# Mutational analysis of a minibinder against an ArsR family transcriptional regulator

The target was an ArsR family transcriptional regulator from an unclassified Halobellus, possibly a single domain of it: MGTEAGRDVASTVTNSARKELLRVFKRTTDPVLTAPEVAEELDITQQAAHKKLQAAHKEGEIRRKKVGASAVVWWTDESCPDYVSDSA

The starting design was a 79-residue minibinder: SPEEESNRFILQNARRTVFVLRESGDRELVRNMIRSILRKLDAEDRDFFAETILQNAAGLSEEQRRILARLIEEALAEQ

In silico complex, binder last:
Amino acid sequence: MGTEAGRDVASTVTNSARKELLRVFKRTTDPVLTAPEVAEELDITQQAAHKKLQAAHKEGEIRRKKVGASAVVWWTDESCPDYVSDSA
Amino acid sequence: SPEEESNRFILQNARRTVFVLRESGDRELVRNMIRSILRKLDAEDRDFFAETILQNAAGLSEEQRRILARLIEEALAEQ
Repeated sequence: MGTEAGRDVASTVTNSARKELLRVFKRTTDPVLTAPEVAEELDITQQAAHKKLQAAHKEGEIRRKKVGASAVVWWTDESCPDYVSDSA
Repeated sequence: SPEEESNRFILQNARRTVFVLRESGDRELVRNMIRSILRKLDAEDRDFFAETILQNAAGLSEEQRRILARLIEEALAEQ
């Protein structure tokens, strides 16, 4: 009851937050974004943006690459498609 | 202005692409980034991007510069 009820509410909020995050990547013309850029687009803190990005990454919805000591770039198949110029 | 936005897009993404290559060495990601960028540009801006990215290649080794130039040439040929 408690755990499942809490999970249901958290799942609903998580789904809405996830959709909002993915829309950032659909709107962008940049191939990759950083957490500060996502934070600016969503009008949230960089820490909150990083948590959202990490959660989406764990779910397989967003890709990432560490690029240096403290920088990470993030992308989706829509913002930065794979190298197949013609349909597979 | 549209020209100022286009120039900002080009410079920002040229610098980021160089940074990703230098710091990660991930050629496949860099190739995909270049292709995504070029698809958003018309022919004139594609040429300008190619010039800009190479002018912002400071910090790359000679080998990395050759890799970058090759990836740009490949992506341009696909357009």

The site comprised a target loop from Thr28 to Leu33, the helical residue Glu37, a strand region from Lys65 to Trp75, and a loop from Ser79 to Tyr83. The binder met it with its first two helices and the loop between them. All structures and outcomes described here were computed, and none was checked by experiment. Each trial was compared with the reference, the best design up to that point.

## 1. Asn32 to Thr and Arg39 to Lys

Mutating Asn32 to Thr and Arg39 to Lys gave a far poorer predicted binder. In the binder's second helix, Asn32 had rested against target Asp82 and hydrogen-bonded to the backbone of Tyr83, whereas Arg39 only grazed target Pro81. The variant could not be placed reliably. The shorter, β-branched threonine may have lost the hydrogen bond, but the two mutations were not separated.

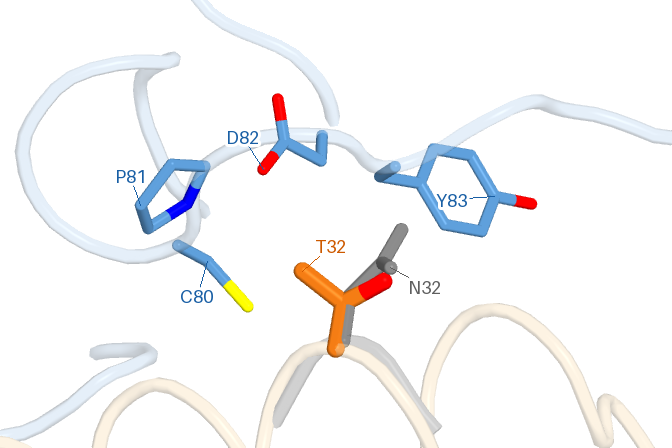
Asn32 to Thr beside target Cys80 to Tyr83, with the old side chain in gray, the new in orange and target residues in blue. The close-ups each come from a single predicted structure, whose polar contacts are dashed; the text goes by what most predictions agree on, which may be fewer bonds.

## 2. Ser24 to Val

The Ser24 to Val variant scored far below the reference. Ser24, at the end of the first helix, had lain against target Lys65, and with valine no dependable binding mode emerged. A branched, nonpolar side chain may have crowded this spot or disturbed the end of the helix.

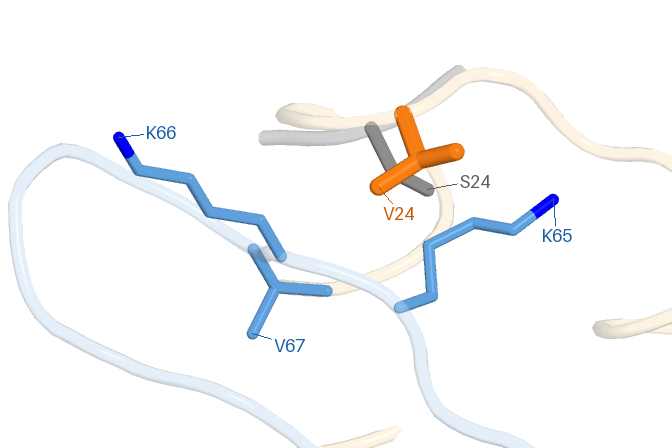
Ser24 to Val near target Lys65, Lys66 and Val67.

## 3. Asp26 to Glu

Predicted binding was reduced by Asp26 to Glu. From the binder's connecting loop, both acids touched target Lys65 and formed a salt bridge with it, and binder Asn32 even gained a hydrogen bond to target Asp82. The contacts therefore did not explain the decline.

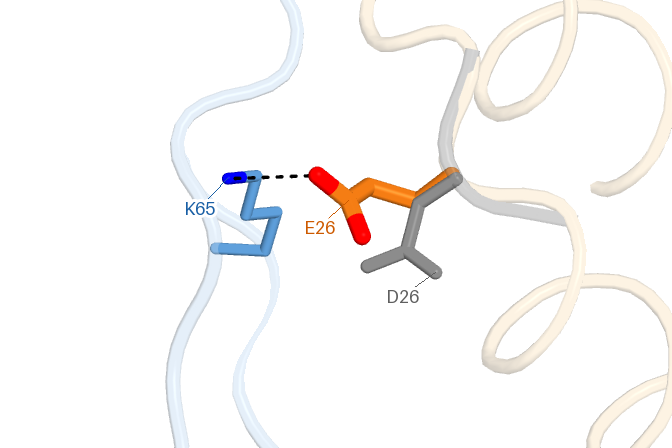
Asp26 to Glu beside target Lys65.

## 4. Ser36 to Arg

With Ser36 to Arg, the design ranked far lower. This second-helix serine had hydrogen-bonded to the backbone of target Ser79, and the variant had no trustworthy pose. A bond from so short a side chain implies a close approach, which probably left little room for arginine.

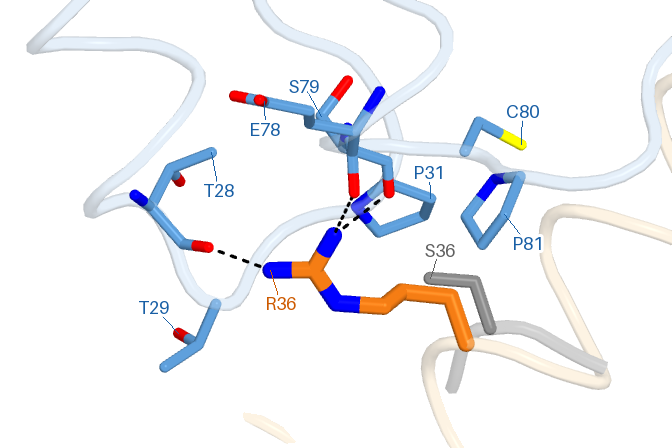
Ser36 to Arg among target Thr28, Thr29, Pro31 and Glu78 to Pro81.

## 5. Asp26 to Phe

Asp26 to Phe was predicted to weaken binding. The ring still lay against target Lys65 but could not form the salt bridge. Since glutamate had kept the bridge and also fallen short, the position seemed to favor aspartate's compact shape, perhaps together with its charge.

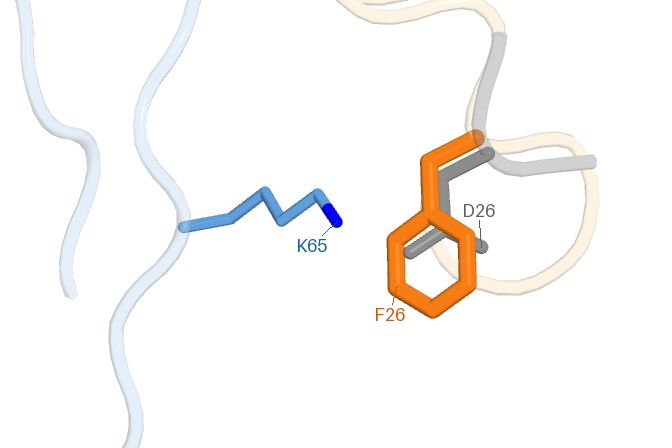
Asp26 to Phe beside target Lys65.

## 6. Glu23 to Lys

Changing Glu23 to Lys produced a poorer predicted binder. Late in the first helix, the glutamate had contacted target Val67 and Gly68, while lysine reached only Val67. Losing Gly68 may have mattered more than a new hydrogen bond between binder Arg39 and target Tyr83.

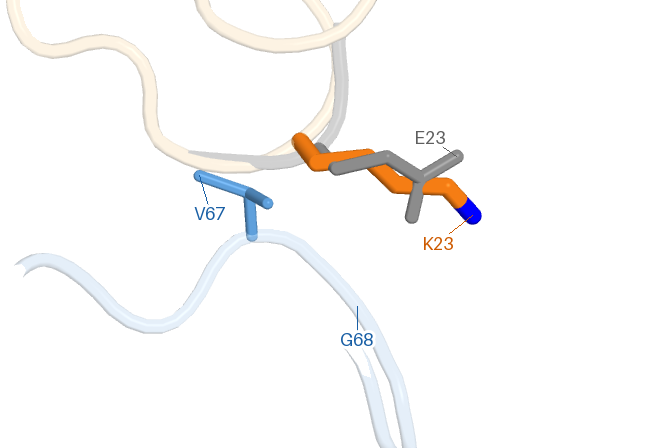
Glu23 to Lys near target Val67 and Gly68.

## 7. Leu29 to Val

Leu29 to Val sharply reduced predicted binding. From the second helix, the leucine had nestled against target Lys65 and Trp75, and without it the binder's placement became uncertain. Valine is also hydrophobic, but is less suited to helices and was probably too short to reach this patch.

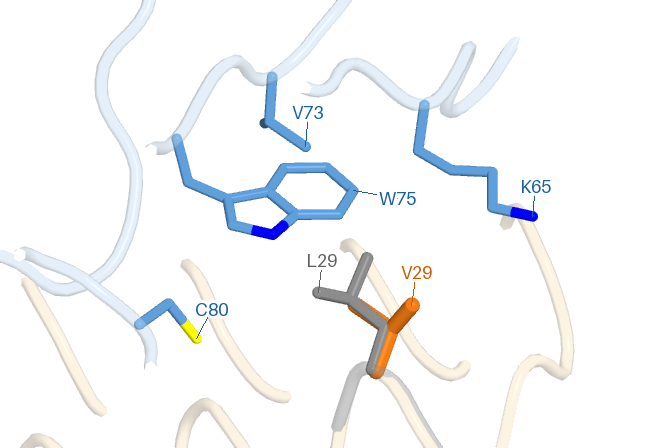
Leu29 to Val, overlaid on the reference pose, with target Lys65, Val73, Trp75 and Cys80.

## 8. Phe9 to Met and Leu29 to Asn

The combination of Phe9 to Met and Leu29 to Asn ranked far lower. Phe9, in the first helix, had leaned on target Thr29, and Leu29 on target Lys65 and Trp75. No reliable complex was obtained. A polar asparagine plausibly suited the nonpolar patch poorly, consistent with the sensitivity seen in trial 7, although the methionine may have contributed.

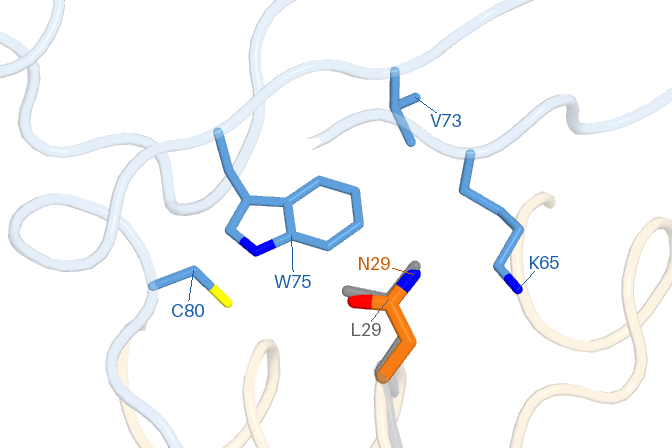
Leu29 to Asn, overlaid on the reference pose, with target Lys65, Val73, Trp75 and Cys80.

## 9. Glu23 to Arg and Ser24 to Gly

Together, Glu23 to Arg and Ser24 to Gly were predicted to weaken binding greatly. The original pair had touched target Lys65, Val67 and Gly68, but the new contacts could not be assigned with confidence. Arginine brought positive charge near target Lys65, and glycine may have loosened the helix end; either could have been responsible.

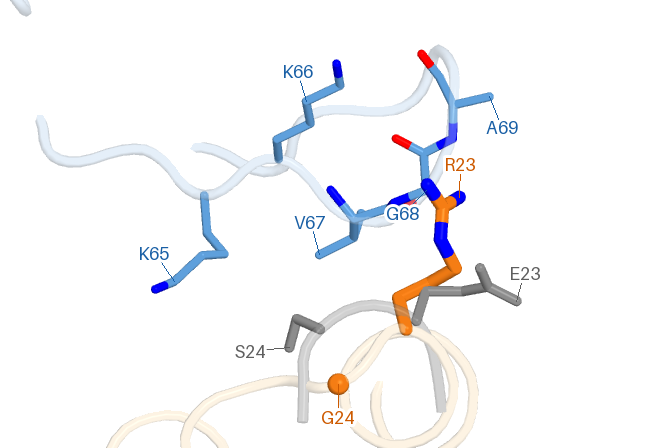
Glu23 to Arg and Ser24 to Gly, overlaid on the reference pose, with target Lys65 to Ala69.

## 10. Lys40 to Tyr

Predicted binding was essentially unchanged by Lys40 to Tyr. Tyrosine preserved this second-helix contact with target Thr29 but lost the hydrogen bond to its backbone. Binder Arg39 gained one to target Tyr83, possibly in compensation. The starting design remained the reference.

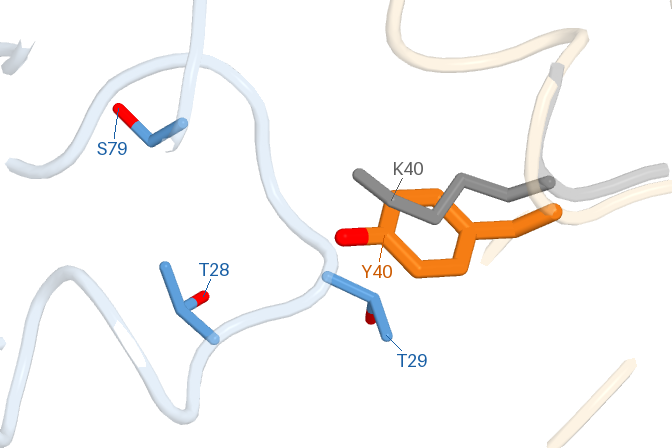
Lys40 to Tyr near target Thr28, Thr29 and Ser79.

## 11. Glu23 to Gly

Glu23 to Gly gave a better predicted binder, which became the reference. Where glutamate had rested on target Val67 and Gly68, glycine formed a backbone-to-backbone hydrogen bond with Gly68. Removing the side chain apparently let the main chains approach. Elsewhere, binder Val20 shifted from target Val67 to Val73, binder Arg16 gained a salt bridge with target Asp30, and binder Arg39 hydrogen-bonded to target Tyr83.

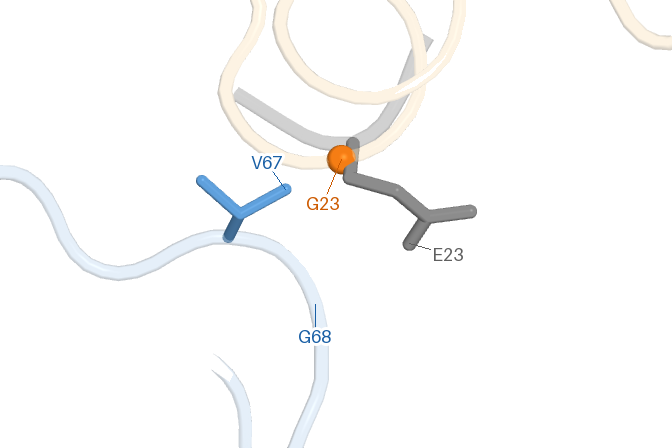
Glu23 to Gly near target Val67 and Gly68.

## 12. Phe19 to Ile and Val20 to Leu

A variant carrying Phe19 to Ile and Val20 to Leu scored far below the new reference. In the first helix, Phe19 had covered target Val67 and Ala71, and Val20 had met target Val73. The binder no longer found a convincing position. Both replacements were hydrophobic, suggesting that shape mattered at one or both positions.

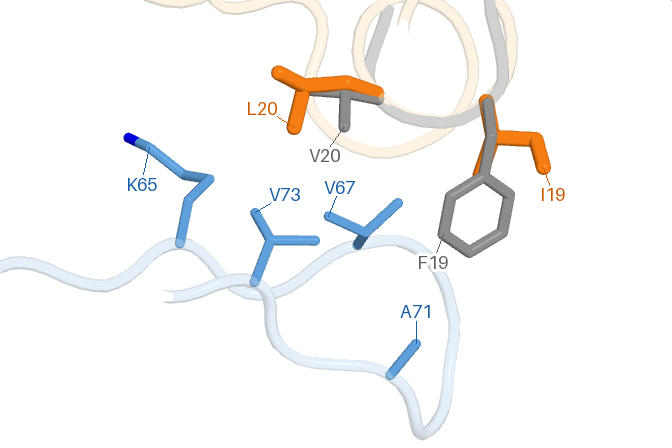
Phe19 to Ile and Val20 to Leu, overlaid on the reference pose, with target Lys65, Val67, Ala71 and Val73.

## 13. Lys40 to Met and Asp42 to Gln

The design ranked lower with Lys40 to Met and Asp42 to Gln. Methionine still touched target Thr29 without bonding to its backbone, and binder Ser36 lost its hydrogen bond to target Ser79. Loop position 42 had no persistent target contact before or after. The lost bonds may explain the decline, though an indirect effect of the glutamine could not be excluded.

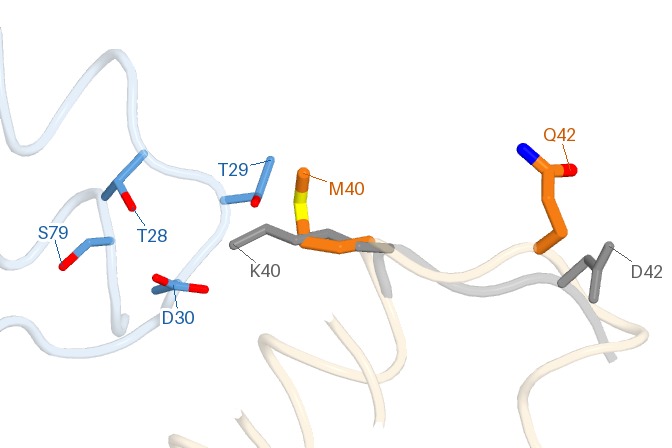
Lys40 to Met and Asp42 to Gln with target Thr28, Thr29, Asp30 and Ser79.

## 14. Gly23 to Ile and Ser24 to Thr

Predicted binding was greatly reduced by Gly23 to Ile with Ser24 to Thr. Gly23 had bonded to the backbone of target Gly68, and Ser24 had touched target Lys65. The variant's pose was unresolved. Two β-branched side chains probably obstructed this close approach, echoing valine in trial 2.

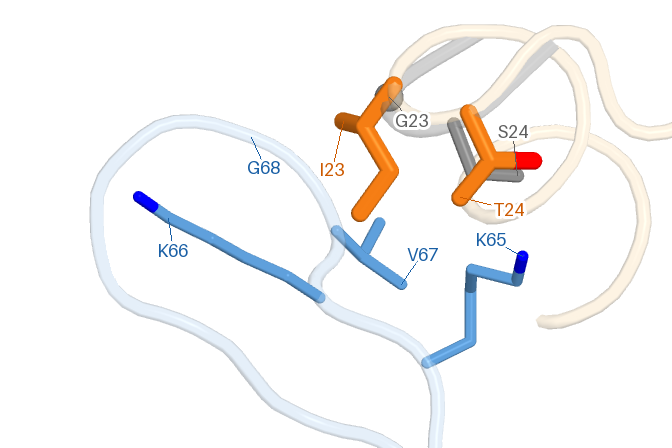
Gly23 to Ile and Ser24 to Thr, overlaid on the reference pose, with target Lys65 to Gly68.

## 15. Arg16 to Lys and Asn32 to Met

Arg16 to Lys with Asn32 to Met was predicted to strengthen binding, and both were carried forward. In the first helix, lysine retained the salt bridges to target Asp30 and Glu37, along with the packing and backbone hydrogen bond at Val32. Binder Gln12 gained a hydrogen bond to target Asp30. Methionine stayed against target Asp82 but gave up asparagine's contacts with Tyr83.

Binder Met33 also lost contact with target Cys80, and binder Arg39 its bond to Tyr83, while binder Glu28 no longer lay close to the like-charged target Asp82. Reduced repulsion and the new bond may have outweighed the losses, but neither mutation could be credited alone.

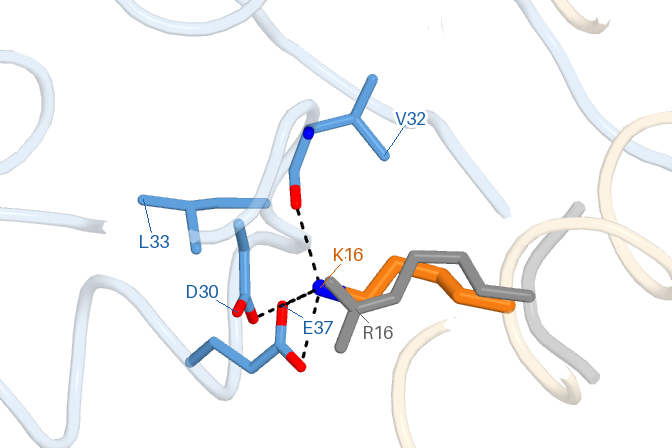
Arg16 to Lys among target Asp30, Val32, Leu33 and Glu37.

## 16. Glu28 to Lys

The Glu28 to Lys variant scored above the reference and replaced it. Early in the second helix, the glutamate had made no lasting target contact, whereas lysine formed a salt bridge with target Asp82. Reversing the charge likely turned a potential repulsion into an attraction.

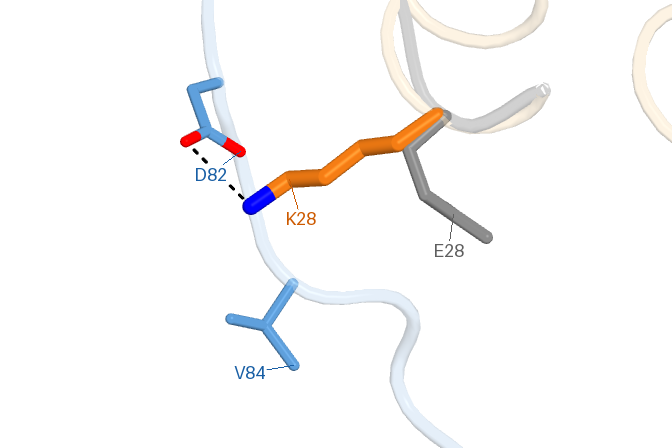
Glu28 to Lys near target Asp82 and Val84.

## The final design and the target's preferences

The best design combined Arg16 to Lys, Glu23 to Gly, Glu28 to Lys and Asn32 to Met. It was a far better predicted binder than the start, with a confidently modelled interface.

Its sequence was: SPEEESNRFILQNARKTVFVLRGSGDRKLVRMMIRSILRKLDAEDRDFFAETILQNAAGLSEEQRRILARLIEEALAEQ

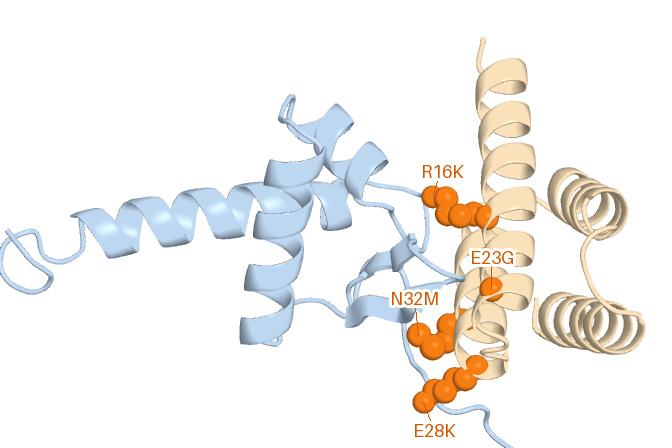
The final complex, with the target in pale blue, the binder in pale orange and side chains that differ from the start as orange spheres.

The predictions favored complementary charges: binder Lys16 against target Asp30 and Glu37, Lys28 against target Asp82, and Asp26 against target Lys65. Nonpolar packing came from binder Phe19, Val20 and Leu29 on the target's strands, and from binder Phe9, Met32, Met33 and Ile37 on its loops. Small residues were favored near the target's backbone, with Gly23 bonding to target Gly68 and Ser36 to target Ser79. Binder Gln12, Asn13 and Lys40 added hydrogen bonds, although position 40 tolerated tyrosine.

The predictions disfavored lysine at binder position 23, β-branching at 24, larger residues at 26, a shorter side chain at 29, arginine at 36, and reshaping 19 and 20 together, even with other hydrophobic residues.